Designing a nanobody against a Domibacillus HPr protein

The target is an HPr family phosphocarrier protein from Domibacillus. The site combines helical surface with neighboring strands and a short loop, and presents both polar and hydrophobic side chains. The binder is a nanobody of 116 residues. All structures and binding effects described here are calculated, and none is measured.

Target sequence: MTMLQKQIVVGLDPGLESRAASHFVQKASSFSSDILLIKNEKKVAAKSIMGIMASAIRQGDNVTLITNGQDEEKAIHVLGGILTSGFDK

Starting nanobody: EVKLVESGGGLVQPGGSLRLSCAASGSIFILSEMGWYRQTPGKQRDLVADIASDGRTLYGDSVKGRFTISRDNTKNTVYLQMNSLKPEDTAVYYCYGFYSSRTMYWGQGTQVTVSS

The predicted pose of the binder on its target:
Amino acid sequence: MTMLQKQIVVGLDPGLESRAASHFVQKASSFSSDILLIKNEKKVAAKSIMGIMASAIRQGDNVTLITNGQDEEKAIHVLGGILTSGFDK
Amino acid sequence: EVKLVESGGGLVQPGGSLRLSCAASGSIFILSEMGWYRQTPGKQRDLVADIASDGRTLYGDSVKGRFTISRDNTKNTVYLQMNSLKPEDTAVYYCYGFYSSRTMYWGQGTQVTVSS
């Protein structure tokens, strides 16, 4: 019904590649929300490992994170934090 | 309701082979991607392999050249042929399936143990 979006300058070093991409997708898959990333007007499903790998999202890129669903607030906070600051432990 | 059921795990000696299978059951459409993650105790799950409905594949770096992923779209089933197994391949292997953009389905996992 409603959705959330957030514009992010990617701080994750070096970005969504290799293990970082696979871990991001796994984290995204823990949410029930529909989750999209937009880079250069191209939409990528955050739960698609092939889509995320192909997106070539790197540190310094501008992306829009969109979440839509019952857990959209948790999803945008957690995934936005990963994109901005990296994986916290 | 979609359910993923893995099979084919077990104990094997180093250098050996195993073939994992994962079938999606229930009222379903063709999954856009299917694949495998694996997890060792105390570590995050790592990608093993992914295959799209059109046959495109991706492999984790540690398994390239040793593992082959394939799928049968008519059965919504994904297969992982694991050759030249090493002790570091020991893990719980989780099958997953992805449809469109919203839902990721996960299996319960199957143990693979590579030990002398």

Residues are numbered sequentially along each chain, without an antibody numbering scheme. In the starting model, the nanobody's CDR1 and CDR2 loops gather around target Met50, CDR3 reaches target Asp34 and Lys47, and the framework lies against the helix bearing target Ser22. Every substitution is in the nanobody, and each candidate is compared with the current lead, initially the starting design.

Candidate 1 has valine in place of Leu58 in CDR2 and threonine in place of Ser101 in CDR3. The leucine packs against target Met50 and Met53, and the serine hydrogen-bonds to target Asp34. Predicted affinity turns out about the same, and the lead stays. Val58 meets target Ile49 and Met50, Thr101 rests on target Ala45, and framework Leu47 gains target Ser22. The new packing may offset the lost hydrogen bond.

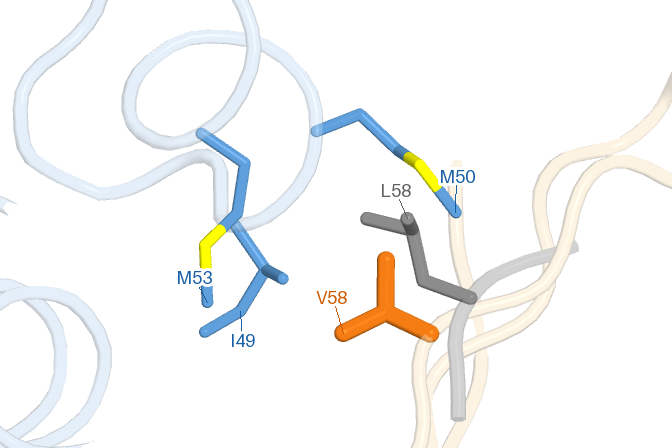
Valine in place of Leu58 beside target Ile49, Met50 and Met53, with the old side chain gray, the new one orange and target residues blue. Throughout, dashed lines are the polar contacts of just the one model drawn; the text follows the consensus of the predictions, so the two can differ.

Candidate 2 has arginine in place of Ser101, the partner of target Asp34. The variant is predicted to bind more loosely and is set aside. Arginine could in principle pair with the aspartate, but the model finds no reliable placement for the binder. A complementary charge nearby is apparently not enough.

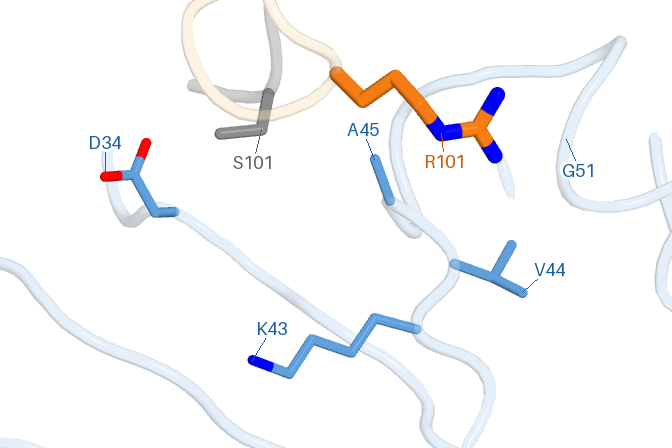
Arginine in place of Ser101, with target Asp34, Lys43, Val44, Ala45 and Gly51.

Candidate 3 has aspartate in place of Glu33 in CDR1 and serine in place of Arg56 in CDR2. Both original residues pack against target Met50, and the glutamate also hydrogen-bonds to its backbone and to target Ser48. The pair is predicted to lower affinity greatly and is dropped. The docking becomes uncertain. Both side chains are shorter and may fall short of their partners, though their effects cannot be separated.

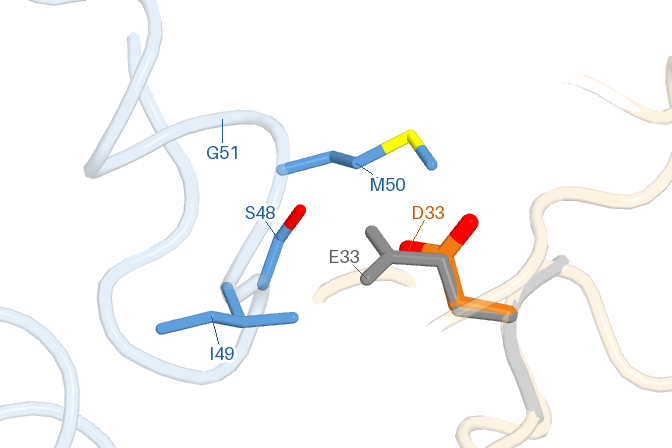
Aspartate in place of Glu33, laid onto the lead's pose, with target Ser48, Ile49, Met50 and Gly51.

Candidate 4 has proline in place of Thr57, a CDR2 residue that only grazes target Met50. Predicted binding worsens sharply, with no dependable pose, and the lead stands. So slight a contact hardly explains this. Proline lacks an amide hydrogen and restricts the backbone, so it may distort the segment that carries Arg56 and Leu58.

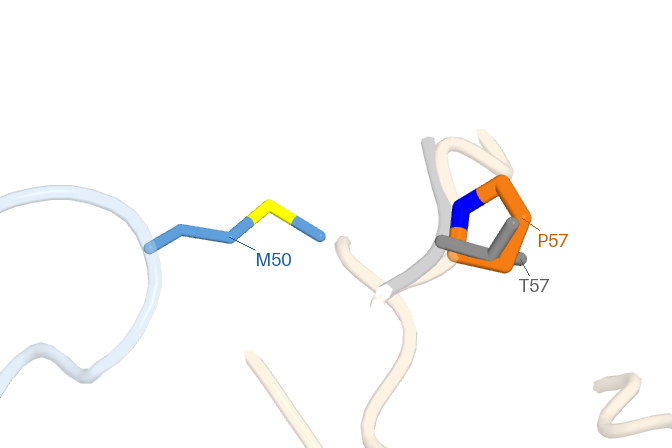
Proline in place of Thr57, laid onto the lead's pose, with target Met50.

Candidate 5 has methionine in place of Glu33 and valine in place of Ser101, whose side chains hydrogen-bond to target Ser48 and Asp34 respectively. Computed affinity turns out far lower, and neither is kept. The binder cannot be placed with confidence. Neither new side chain can reproduce those bonds, a plausible cause of the decline.

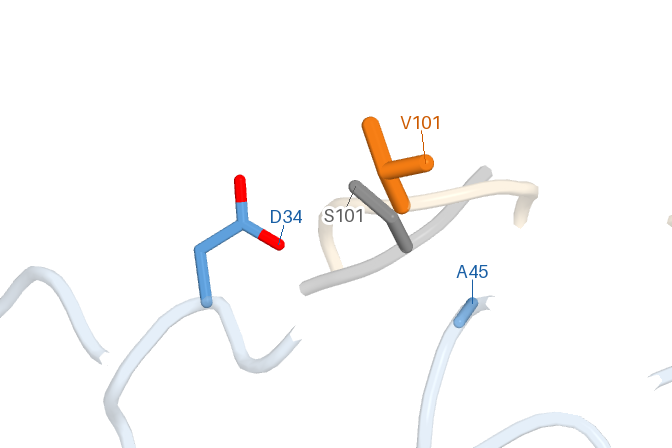
Valine in place of Ser101, laid onto the lead's pose, with target Asp34 and Ala45.

Candidate 6 changes CDR3, with tryptophan in place of Tyr96, valine in place of Phe98 and tyrosine in place of Ser101. Tyr96 brushes target Ile49, Phe98 packs against target Lys47 and Ser48, and Ser101 bonds to target Asp34. The variant is expected to bind much more loosely and is discarded. No firm pose emerges. Enlarging two residues while shrinking a third may reshape the loop.

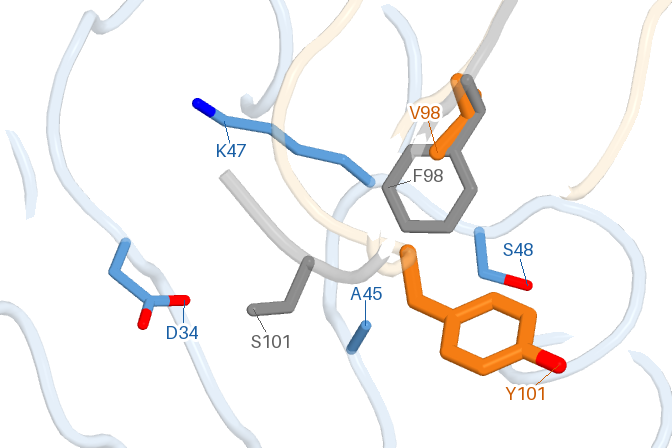
Tyrosine in place of Ser101 and valine in place of Phe98, laid onto the lead's pose, with target Asp34, Ala45, Lys47 and Ser48.

Candidate 7 has tyrosine in place of Arg56, which lies against target Met50, and serine in place of Thr103, a CDR3 residue without a lasting contact. The pair is modelled as strongly affinity-lowering and is not retained. The binding orientation is unresolved. A rigid ring may follow the methionine less well than arginine's flexible chain, although the serine could also contribute.

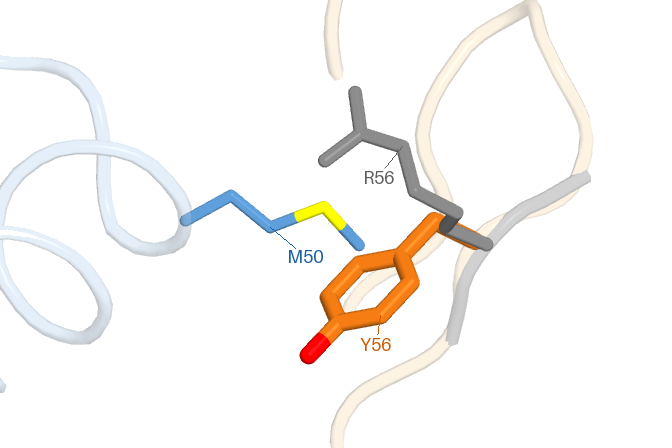
Tyrosine in place of Arg56, laid onto the lead's pose, with target Met50.

Candidate 8 has threonine in place of Ile51 in CDR2, histidine in place of Leu58 and isoleucine in place of Phe98. Ile51 has no steady partner, Leu58 covers target Met50 and Met53, and Phe98 meets target Lys47 and Ser48. Predicted binding worsens greatly, and all three are dropped. Without a trustworthy pose the cause is open, but polar histidine may suit the methionines poorly.

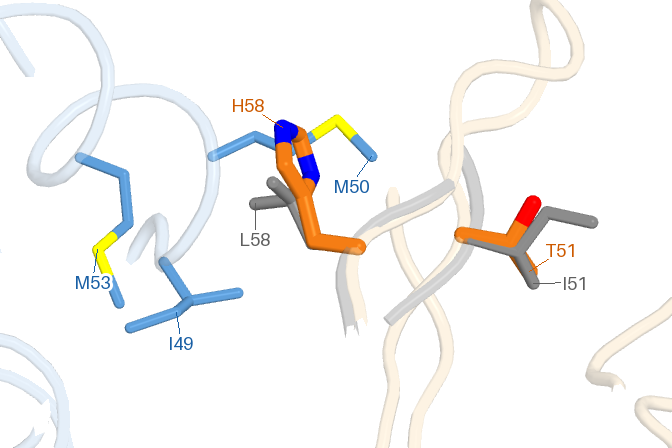
Histidine in place of Leu58 and threonine in place of Ile51, laid onto the lead's pose, with target Ile49, Met50 and Met53.

Candidate 9 has arginine in place of Glu33, aspartate in place of Ser100 in CDR3 and asparagine in place of Ser101. Glu33 bonds to target Ser48 and Met50, Ser101 to target Asp34, and Ser100 makes no regular contact. Predicted affinity turns out much lower, leaving the lead unchanged. The complex is poorly defined. One possible reason is that arginine's side chain cannot accept hydrogen bonds as glutamate's does.

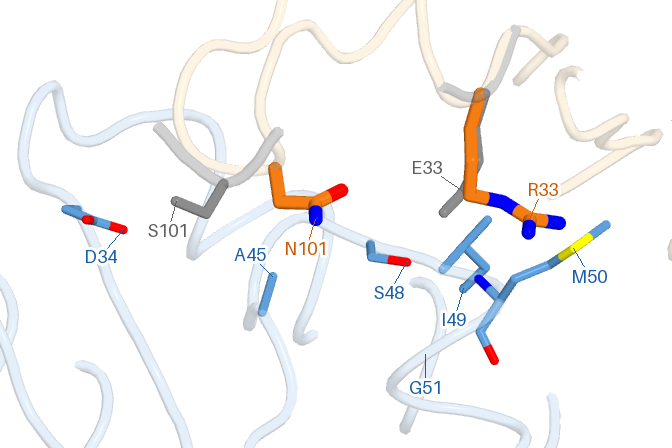
Asparagine in place of Ser101 and arginine in place of Glu33, laid onto the lead's pose, with target Asp34, Ala45, Ser48, Ile49, Met50 and Gly51.

Candidate 10 has phenylalanine in place of Tyr96, tryptophan in place of Ser101 and glutamine in place of Arg102, all in CDR3. The originals respectively brush target Ile49, bond to target Asp34 and make a backbone hydrogen bond to target Lys47. The variant is predicted to bind more loosely and is set aside. Trp101 forms a backbone bond with target Ala45 and packs on target Met50 and Gly51, Gln102 meets target Lys43, and Phe96 has no steady partner. Framework Gln44 and Asp46 lose their bonds to target His23. The new contacts apparently fail to repay the rearrangement.

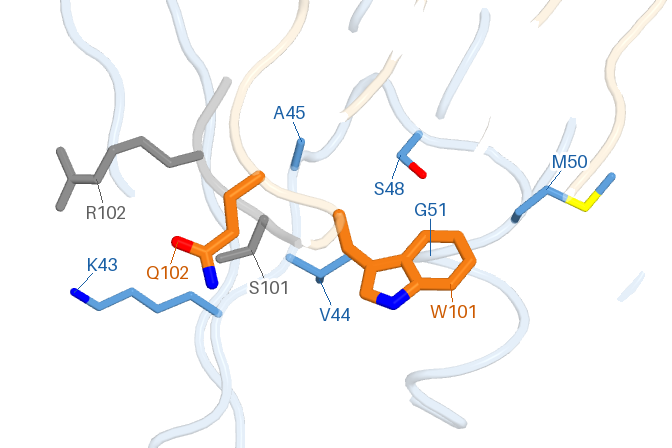
Tryptophan in place of Ser101 and glutamine in place of Arg102, with the old binder laid onto the new pose beside target Lys43, Val44, Ala45, Ser48, Met50 and Gly51.

Candidate 11 has isoleucine in place of Tyr96, which lightly touches target Ile49. The substitution is computed to lower affinity severely and is rejected. The model cannot settle on a pose, which the faint contact does not explain. Tyrosine may support the base of CDR3 in a way that a branched aliphatic residue cannot.

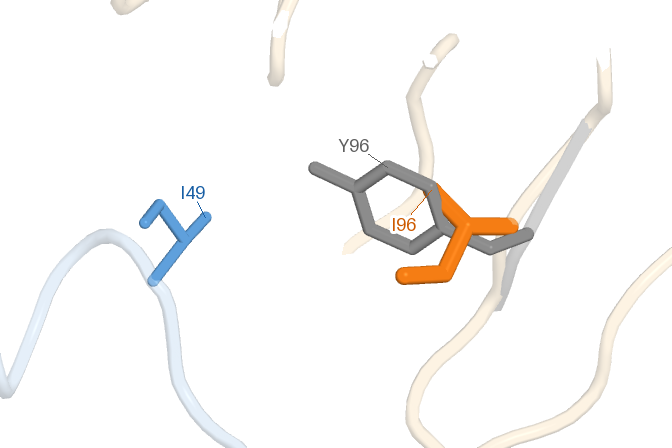
Isoleucine in place of Tyr96, laid onto the lead's pose, with target Ile49.

Candidate 12 has tryptophan in place of Ile51, which has no stable target contact, and tyrosine in place of Arg56, which packs on target Met50. Predicted binding worsens sharply, and the lead remains. The placement is again unreliable. Sharing Tyr56 with candidate 7 casts suspicion on that residue, though tryptophan could also crowd CDR2.

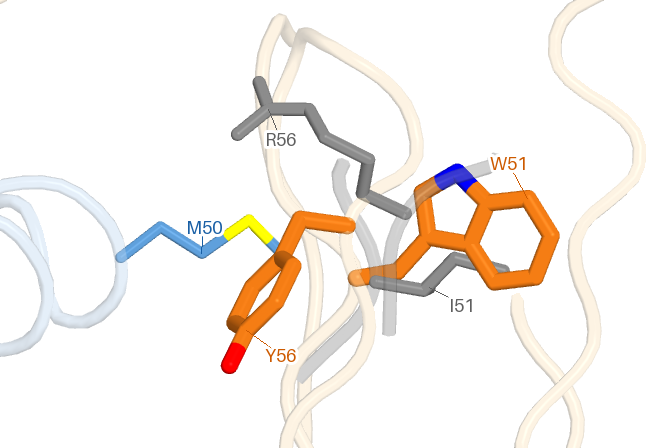
Tyrosine in place of Arg56 and tryptophan in place of Ile51, laid onto the lead's pose, with target Met50.

Candidate 13 has aspartate in place of Glu33, isoleucine in place of Arg56 and threonine in place of Ser101. The first two originals flank target Met50, and the third bonds to target Asp34. Modelled affinity turns out far lower, with no convincing pose, and none is kept. Since candidate 1 tolerates Thr101, the changes around the methionine are the likelier cause.

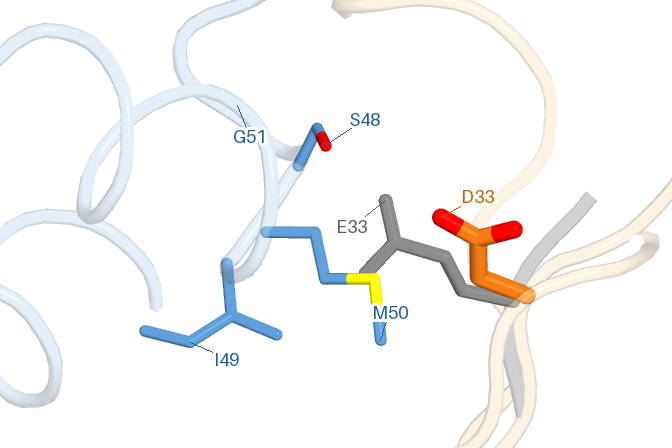
Aspartate in place of Glu33, laid onto the lead's pose, with target Ser48, Ile49, Met50 and Gly51.

Candidate 14 has phenylalanine in place of Leu58, aspartate in place of Tyr99 in CDR3 and glycine in place of Ser101. Leu58 packs on target Met50 and Met53, Tyr99 lacks a steady contact, and Ser101 bonds to target Asp34. The variant is predicted to bind more tightly and becomes the current lead. Phe58 packs on target Ser22 and Ile49, Gly101 grazes target Ala45, and Asp99 has no regular partner. In the framework, Tyr37 gains a hydrogen bond to target Ser29 and Leu47 a backbone bond and packing with target Gln26, while Gln44 leaves target His23 and Arg45 leaves target Gln26. The binder may sit better against the helix, but no single substitution can be credited.

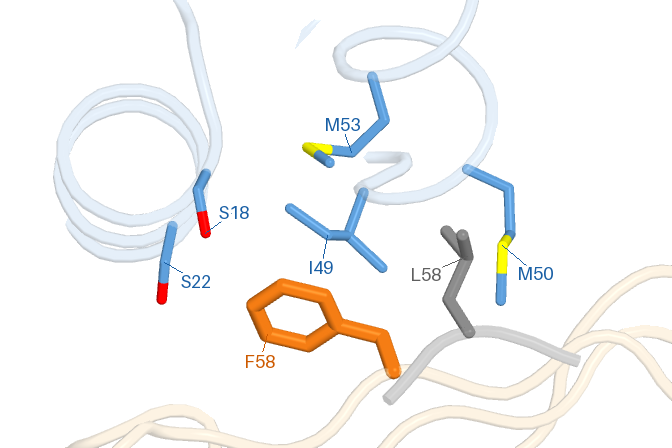
Phenylalanine in place of Leu58, with target Ser18, Ser22, Ile49, Met50 and Met53.

Candidate 15 has alanine in place of Arg102, which now only skims target Asp34 and Leu36. The change is predicted to lower affinity and is not kept. Ala102 just reaches target Ala45, and framework Tyr37 adds packing on target Ser29. Removing a positive charge near the aspartate may cost more than these contacts return.

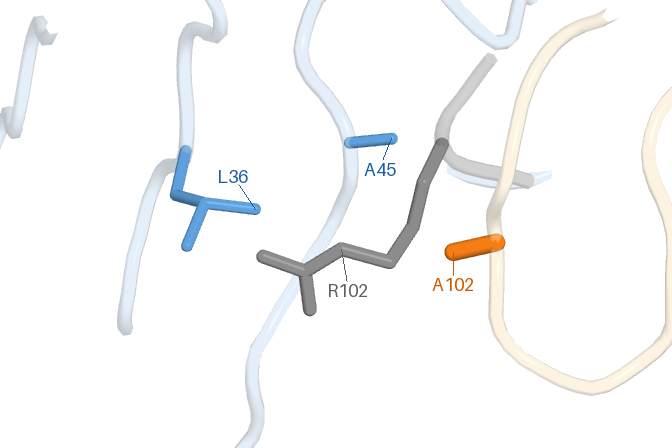
Alanine in place of Arg102, with target Leu36 and Ala45.

Candidate 16 has methionine in place of Glu33, tyrosine in place of Thr57 and glutamate in place of Phe98. Glu33 bonds to target Ser48 and packs on target Met50, which Thr57 grazes, while Phe98 lies on target Lys47 and Ser48. Expected binding worsens greatly, and the lead holds. No secure pose is found. Losing a hydrogen bond and putting a charge at a packing position could both contribute.

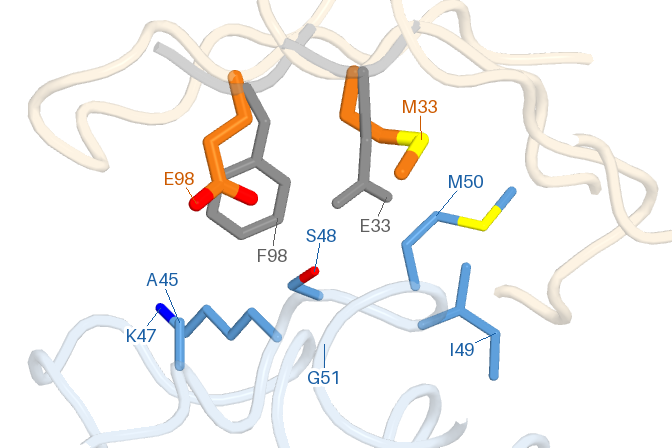
Glutamate in place of Phe98 and methionine in place of Glu33, laid onto the lead's pose, with target Ala45, Lys47, Ser48, Ile49, Met50 and Gly51.

Candidate 17 has leucine in place of Phe98, which packs against target Lys47 and Ser48. Predicted affinity turns out higher, and this becomes the current lead. Leu98 keeps the same partners, so the contacts alone do not explain the gain. Leucine may fit this loop more comfortably than a ring, while keeping a shape that valine and isoleucine, branched next to the backbone, lack.

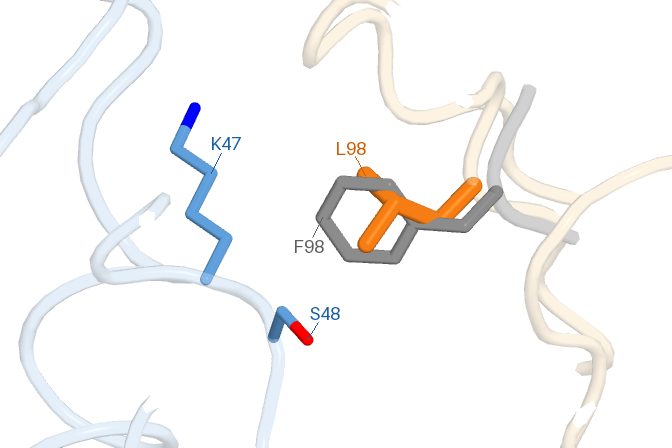
Leucine in place of Phe98, with target Lys47 and Ser48.

Candidate 18 has isoleucine in place of Glu33 and methionine in place of Ala52 in CDR2. The glutamate bonds to target Ser48 and packs on it and target Met50, which the alanine lightly touches. The variant is predicted to bind far more loosely and is dropped. Its docking is indeterminate. Added hydrophobic bulk may crowd the target methionine, and isoleucine cannot keep the hydrogen bond.

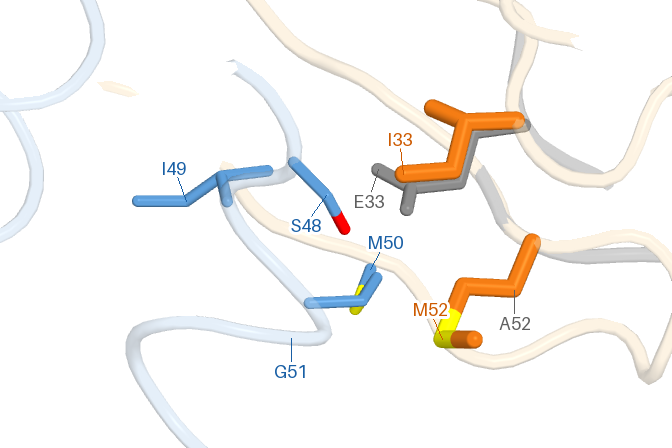
Isoleucine in place of Glu33 and methionine in place of Ala52, laid onto the lead's pose, with target Ser48, Ile49, Met50 and Gly51.

Candidate 19 has alanine in place of Arg102, which skims target Asp34, and arginine in place of Thr103, which has no lasting contact. The pair is predicted to enhance affinity and is carried forward. Ala102 packs on target Ala45, and Arg103 packs against target Asp34 and forms a salt bridge with it. Binder Asp50 loses its packing on target Met50, and Phe58 its packing on target Ser22. Since Ala102 alone is unfavorable in the previous lead, the gain probably comes from a better-placed positive charge, though Arg103 is never tested alone.

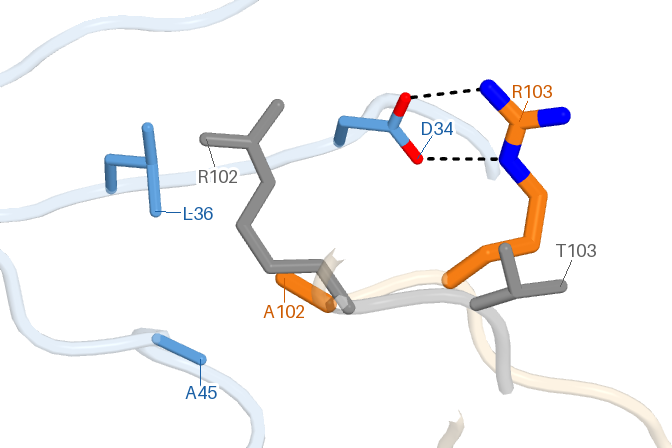
Alanine in place of Arg102 and arginine in place of Thr103, with target Asp34, Leu36 and Ala45.

Candidate 19 is the best design overall, with a confidently modelled interface and predicted binding far better than the start. It carries Phe58, Leu98, Asp99, Gly101, Ala102 and Arg103.

Final nanobody: EVKLVESGGGLVQPGGSLRLSCAASGSIFILSEMGWYRQTPGKQRDLVADIASDGRTFYGDSVKGRFTISRDNTKNTVYLQMNSLKPEDTAVYYCYGLDSGARMYWGQGTQVTVSS

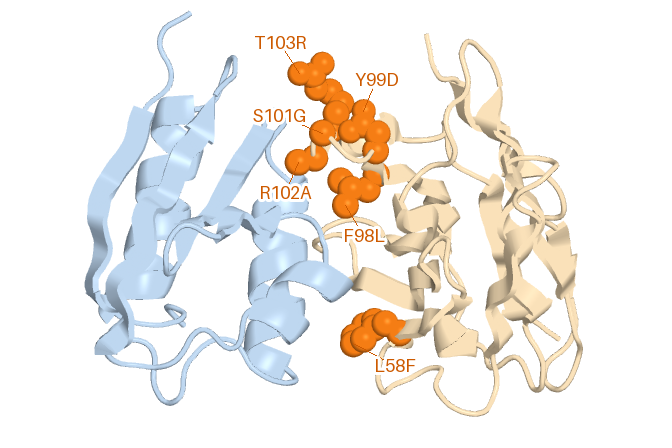
The final complex, with the target pale blue, the binder pale orange and side chains that differ from the start as orange spheres.

The predictions favor a binder that surrounds the target's stretch from Lys47 to Met53. Binder Glu33 hydrogen-bonds to target Ser48 and, with Arg56, packs on target Met50. Every candidate replacing either fares much worse, though always with other substitutions present. Hydrophobic side chains suit position 58, where phenylalanine covers target Ile49 and Met53, and position 98, where leucine is preferred against target Lys47 and Ser48.

In CDR3, the models favor small residues at 101 and 102 together with arginine at 103, which reaches target Asp34, while Met104 packs on target Ser29 and Lys47. The framework completes the interface, with Tyr37 bonding to target Ser29, the Leu47 backbone to target Gln26, and Asp61 pairing with target Arg19.

The predictions most clearly disfavor proline at 57, isoleucine at 96, arginine at 101, and removal of Arg102 without a replacement charge. Proline and isoleucine there displace residues that scarcely meet the target, so the side chains that may shape the loops deserve as much care as those that make the contacts.